Interviewer: What chemical problem does this site on the Actinomycetes alpha/beta hydrolase pose?

Designer: Its largely helical surface mixes alanines and aromatic rings with arginines and acidic residues, so a binder must cover nonpolar patches while accommodating the charges beside them. All structures and binding changes here come from computation, not laboratory measurement.

Interviewer: The target sequence is: MTIVLIHGAATRADVWNPLVAALGDLDRVIVPQRDYSGDWGHELGALEPLCAGALVVGVSGGATLGLELALRGVPLRGAVLHEPAAGSYAPALLDHVAAAWRENGVDGFGSALYGPAWSRKLSPSASAVARDFAMFRRFEPYAPSTPLTHVLLTSGERSPESRHMSVQALSRLTGARTTLVPGASHAVHLEAGAALASLVRSEHSRSPTPALRS

The starting design, a 92-residue helical minibinder, is: GRSVEELADEFMEEARYILREMEEDADDEEDREEYARFAALFDEMMAQVERRLANYDDDDEEELIVFIEFLRNELRYYRRYRRRQRARRRAR

Predicted complex (target, then binder):
């Protein structure tokens, strides 16, 4: 089974290096580098052929992209989506990161979003970050025709209440499952790679296609 | 093409236009409270552009251009958000 790791705003594909190492010799792991196009159609068009039949893992904007793929009916094997955006279901969720950009630019944005494990050297250009943020600000989830029971939405045990409330609102809307990630905040891929790897391994062996045994 | 000062002027014009729209469309107390919050936010954004414009140098120009574009996207986000929330209230 293929695993696809989707990065978010203010990060590149190599943000996933610790998780790739923690997953060891698990199945094929694909870590696409996004174009930062600012266009939903372009980003999803590049991701869809990789994600069909795969376990999708995303953090932040990467989780938001994964959720949109699922909502559009791309046939994911499953997903682990850490703290996606929630549009009008959590309208103030991203205001503090926008304020941090106003105060301190991309450094402020990334630090407010991901905390002290993040630094500017992990980021693409300021214009790429701005295009990503504008794109994610336009995300608006909706109730799917069939509950997304193959999707696991996560929040960090140490995350602020706003992230927990956002994940719960998305779960109520979409039928996705939820869990807490021990020891984690928003930047789970930077801070809690072992805990995230455990969840990925658990979901890798789970439905909707039961593990085959003979 | 356009100077950073021209981009800043366009930002200011757009911010004031959106605030005027919100003020003119405010029909009840909830609308007026919402307008007051957005007016405070947009005034702060405009002040931040003015401060950076007064103090930037050639090395900072590209970053300032991106900052202004980031803020224009934020104006448009809040315009969409307010329109959606107002429509929901009026439908009820």
């Amino acid at each position: 089974m293929t695993i696809v790791l989707i990065h978010g705003a203010a990060t590149r594909a190599d943000v996933w290096n610790p998780l790739v190492a923690a997953l060891g010799d698990l199945d094929r792991v694909i870590v696409p580098q996004r174009d930062y196009s600012g266009d939903w159609g372009h980003e999803l068009g590049a991701l869809e052929p990789l994600c069909a039949g795969a376990l999708v893992v995303g953090v932040s904007g990467g989780a938001t992209l994964g959720l949109e793929l699922a909502l559009r009916g791309v046939p994911l094997r499953g997903a682990v989506l850490h703290e996606p955006a929630a549009g009008s279901y959590a309208p103030a969720l991203l205001d503090h990161v926008a304020a941090a950009w106003r105060e301190n630019g991309v450094d402020g944005f990334g630090s407010a979003l991901y905390g002290p494990a993040w630094s500017r050297k992990l980021s693409p250009s300021a214009s790429a970050v701005a295009r990503d943020f504008a794109m994610f600000r336009r995300f608006e989830p909706y109730a799917p025709s069939t509950p997304l029971t193959h999707v696991l939405l996560t929040s960090g045990e140490r995350s602020p209440e706003s992230r927990h409330m956002s994940v719960q609102a998305l779960s109520r809307l979409t039928g996705a499952r939820t869990t807490l990630v021990p020891g984690a905040s928003h930047a789970v891929h930077l801070e809690a790679g072992a805990a995230l790897a455990s969840l990925v391994r658990s979901e890798h062996s789970r439905s909707p296609t039961p593990a085959l045994r003979s | 093409g356009r100077s950073v000062e021209e981009l800043a002027d366009e930002f200011m014009e757009e911010a004031r236009y959106i605030l005027r729209e919100m003020e003119e469309d405010a029909d009840d107390e909830e609308d007026r409270e919402e307008y007051a919050r957005f007016a405070a936010l947009f005034d702060e954004m405009m002040a931040q552009v003015e401060r950076r414009l007064a103090n930037y140098d050639d090395d900072d120009e590209e970053e300032l251009i991106v900052f202004i574009e980031f803020l224009r996207n934020e104006l448009r986000y809040y315009r969409r958000y307010r329109r959606r929330q107002r429509a929901r209230r009026r439908a009820r």

What does F70Y do? Binder F70, on helix 3, rests against target A98, W101 and F133.

Designer: It is predicted to impair binding severely. Y70 still touches W101 and F133 and hydrogen-bonds to the backbone of A98. That bond probably cannot repay the cost of fitting a hydroxyl into a snug, nonpolar spot.

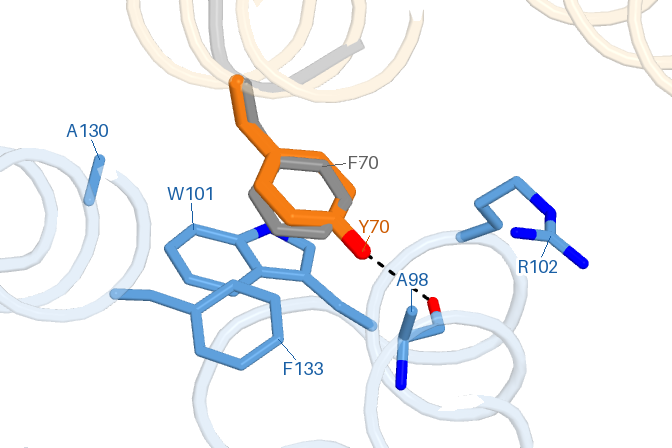
F70Y beside target A98, W101, R102, A130 and F133, with the old side chain gray, the new one orange and target residues blue. Here and below, any dashes link polar atoms that lie close in one sampled model; the discussion ignores those that don't recur across predictions.

Interviewer: What about M22F, on helix 1, where methionine has no lasting target contact?

Designer: Predicted binding is essentially unchanged. Phenylalanine does not engage the target either, and the parent sequence stays.

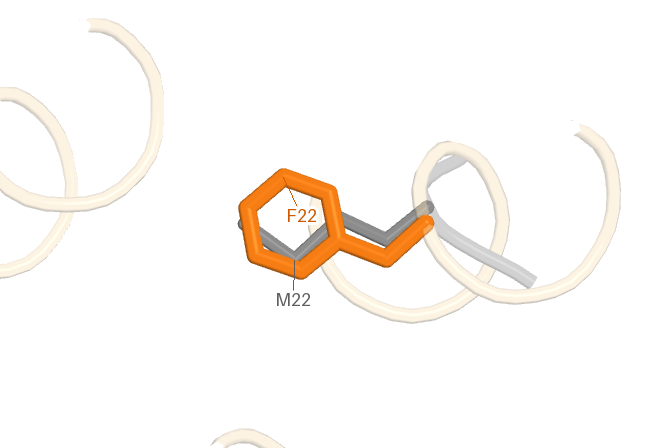
M22F, with no target residue close enough to draw.

Interviewer: One mutant pairs E74A with R80F on helix 3. E74 forms a salt bridge with target R137, and R80 lies against target R138.

Designer: That is a large predicted loss, with no reliable placement of the binder. Removing the acid that pairs with R137 is a plausible cause, but its effect cannot be separated from that of R80F.

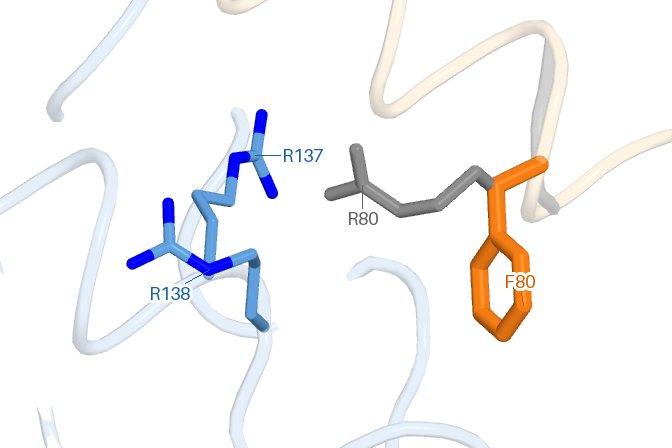
R80F near target R137 and R138, with the mutant overlaid on the parent's pose.

Interviewer: And Q48W? This helix 2 glutamine leans on target R102.

Designer: The modelled interface deteriorates sharply. Tryptophan still touches R102, so the contacts alone don't explain it; the ring may be too bulky here.

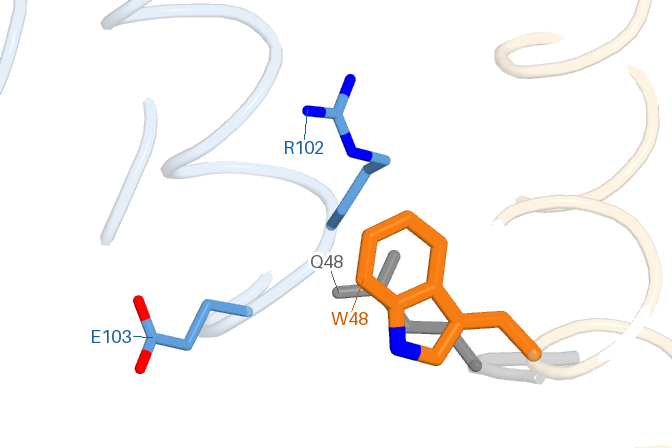
Q48W beside target R102 and E103.

Interviewer: How does E69F fare, replacing a helix 3 glutamate that has no stable target contact?

Designer: It is predicted to improve binding, and the mutant becomes the parent sequence. F69 settles against target A130 and R131, while binder R84 picks up contact with target S88. The ring likely extends the nonpolar interface over the alanine and the arginine's hydrocarbon stem.

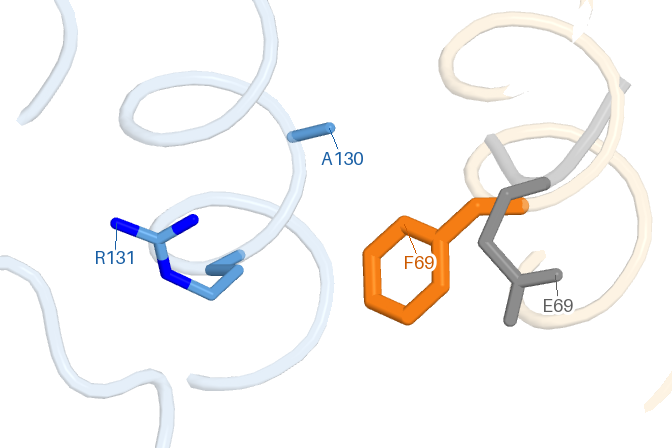
E69F beside target A130 and R131.

Interviewer: Take L71V with Y77H, both on helix 3. L71 touches target R102. Y77 lies along target R137 and hydrogen-bonds to it and to the backbone of target P91.

Designer: This mutant is a better predicted binder, so both edits enter the parent sequence. V71 still touches R102, and H77 keeps the R137 interactions but not the P91 bond. Binder Q48 gains a hydrogen bond to R102, while R84 leaves S88. The smaller side chains may let the helices seat better, though neither edit can be credited alone.

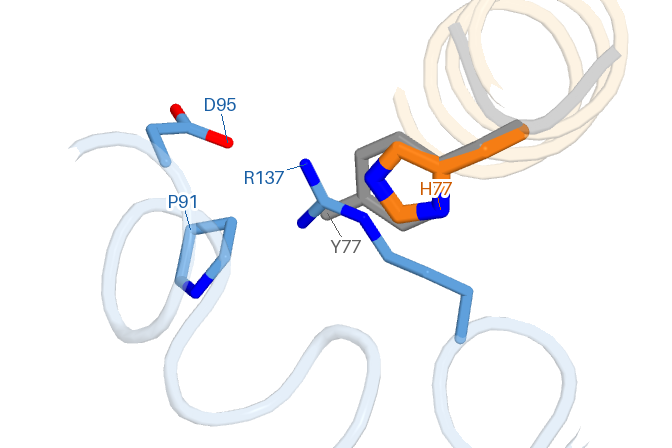
Y77H among target P91, D95 and R137.

Interviewer: What happens with E6Q plus Q48E? E6, on helix 1, has no target partner, while Q48 has that contact and hydrogen bond with R102.

Designer: There is no clear predicted gain or loss, and neither is kept. Q6 stays uninvolved, and E48 has no lasting contact despite a charge that could suit arginine. The glutamine's bond appears dispensable.

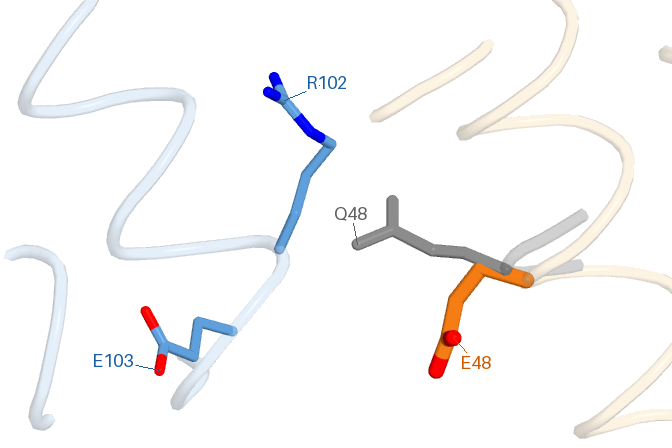
Q48E near target R102 and E103.

Interviewer: And L64V, at a helix 3 leucine that does not engage the target?

Designer: The modelled interface holds level. Valine makes no lasting contact either, and the parent sequence keeps leucine.

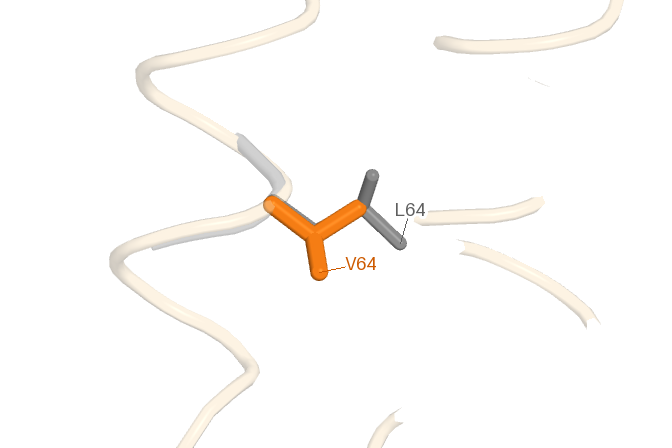
L64V, with no target residue within drawing range.

Interviewer: Suppose Q48Y joins R80Q, changing the residues that meet target R102 and R138, respectively.

Designer: The pair is expected to hurt badly, and no dependable bound arrangement emerges. Given the tryptophan result, a large ring at 48 is suspect, but losing R80 could also contribute.

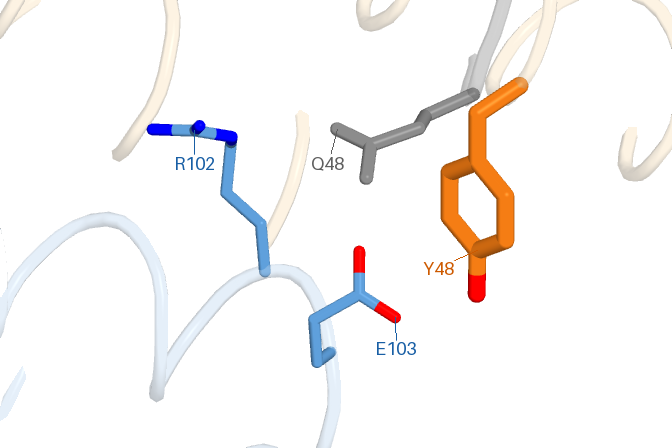
Q48Y near target R102 and E103, with the mutant superimposed on the parent's pose.

Interviewer: What of E6Q with D25Y? Neither helix 1 acid has a steady target partner.

Designer: Predicted binding stays about the same, so both are dropped. Neither replacement engages the target, which suggests an added ring offers little without a surface to cover.

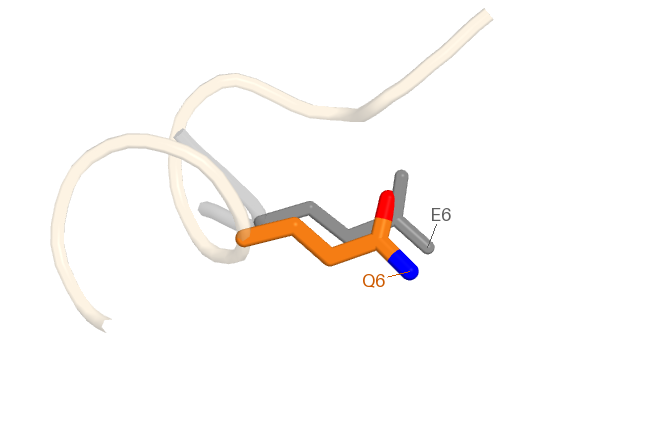
E6Q, with no target residue near enough to show.

Interviewer: And Q48E by itself, replacing the glutamine bonded to R102?

Designer: It is expected neither to help nor to hurt, and Q48 stays. Contact with R102 again lapses, so the trouble with aromatic residues here more likely reflects bulk than the loss of glutamine.

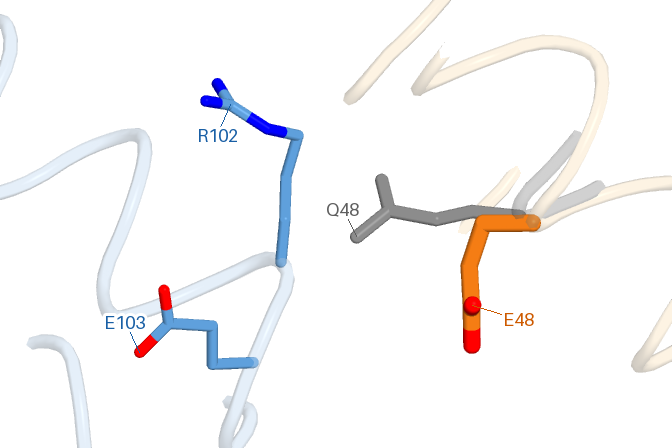
The single edit Q48E beside target R102 and E103.

Interviewer: Consider R72T with R84Q on helix 3. R72 has no regular target contact, while R84 lies against target E140 in a salt bridge.

Designer: The mutant is a comparable predicted binder and is not adopted. T72 remains unengaged, and Q84 only grazes target S88 and E140. That peripheral salt bridge seems to add little, perhaps because water competes for the charges.

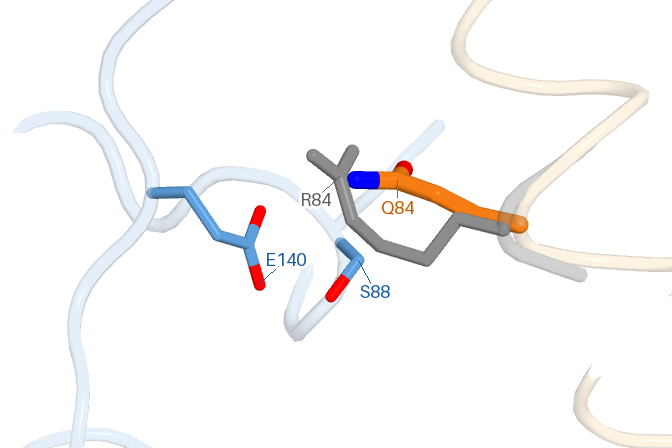
R84Q near target S88 and E140.

Interviewer: Does Y17E matter? That helix 1 tyrosine has no persistent target contact.

Designer: The predicted effect is negligible. Glutamate finds no target partner either, so tyrosine remains.

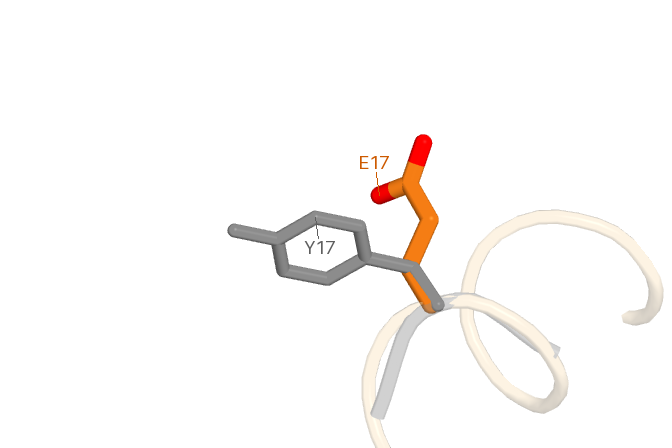
Y17E, with no target residue close enough to appear.

Interviewer: How about L41F with F69P? L41, on helix 2, just brushes target R102, and F69 covers A130 and R131.

Designer: The modelled interface deteriorates greatly. F41 still only brushes R102, and P69 loses the ring's contacts. Binder Q48 lets go of R102, and binder Y78 no longer nestles against target D95. Proline probably distorts helix 3 as well as uncovering the patch, although L41F may share the blame.

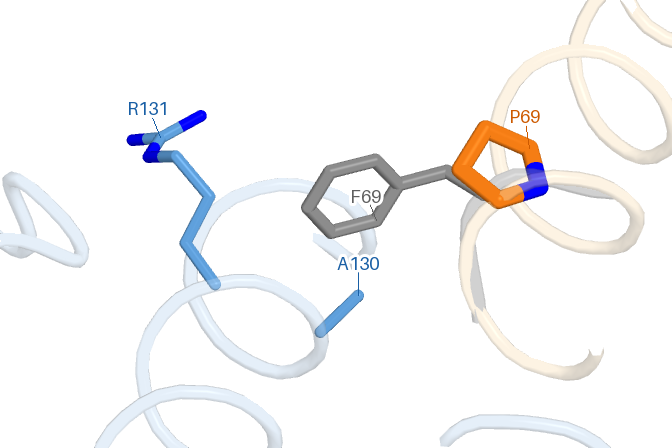
F69P beside target A130 and R131.

Interviewer: What does H77D do, where histidine lies along R137 and hydrogen-bonds to it?

Designer: It makes a far poorer predicted binder, with no trustworthy docking position. An acid might seem suited to arginine, but aspartate lacks the ring that tyrosine and histidine lay against it, and may be repelled by nearby target D95.

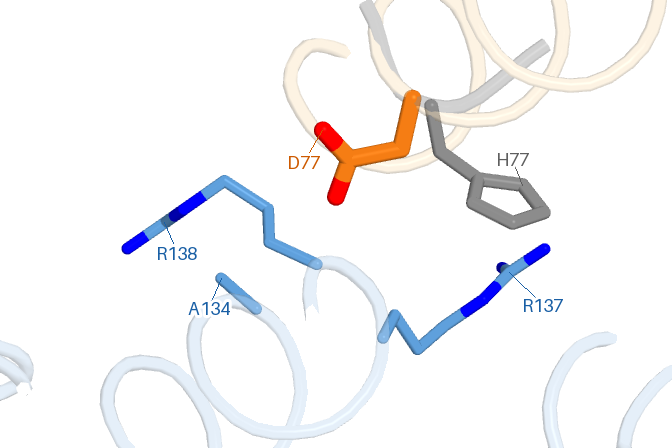
H77D near target A134, R137 and R138.

Interviewer: And R72T with R92A? Neither arginine, on helix 3 or at the binder's tail, holds a target contact.

Designer: Binding is predicted to stay much as it is. Neither replacement engages the target, and the parent sequence stands.

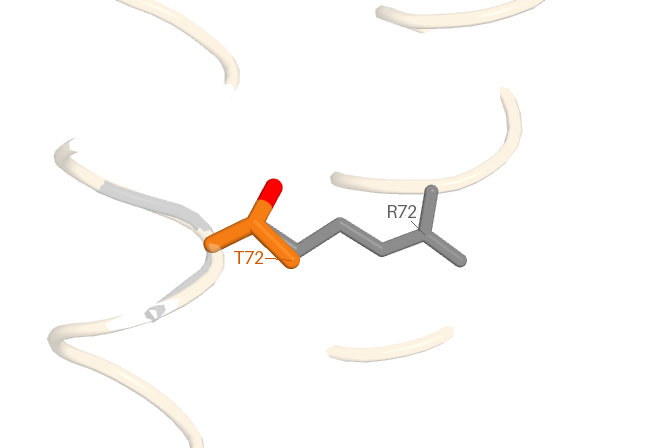
R72T, with no target residue in drawing range.

Interviewer: Which design comes out best overall?

Designer: The one carrying E69F, L71V and Y77H, a better predicted binder than the start, with a confidently modelled interface: GRSVEELADEFMEEARYILREMEEDADDEEDREEYARFAALFDEMMAQVERRLANYDDDDEEELIVFIFFVRNELRHYRRYRRRQRARRRAR

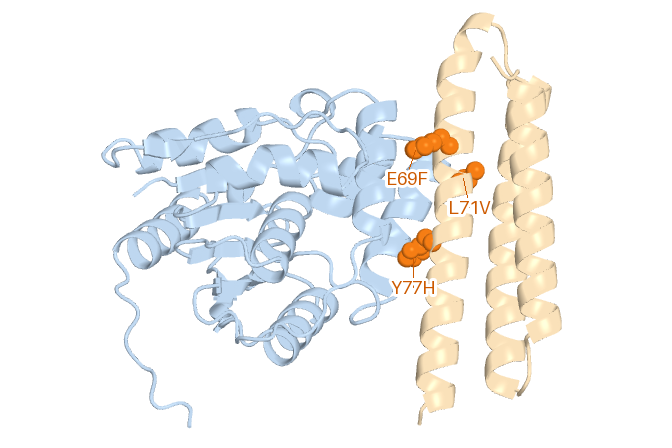
The whole final complex, target pale blue and binder pale orange, with side chains that differ from the start as orange spheres.

Interviewer: So what does this target want from a binder?

Designer: The predictions favor a helix presenting a nonpolar patch beside polar partners for target R137. Binder F70 covers target A98, W101, A130 and F133, flanked by binder V66 and F67, and F69 extends the patch to R131. Position 77 suits a ring that can hydrogen-bond to R137. Binder E74 and Y78 also bond to that arginine, and R80 meets R138, though none of these three is tested alone. Around target R102, the favored design has valine at 71 and glutamine at 48, where glutamate is also tolerated.

The predictions argue against a hydroxyl at 70, aspartate at 77, large rings at 48 and, probably, proline within helix 3. The helix 1 edits and removal of the R84 salt bridge make little predicted difference.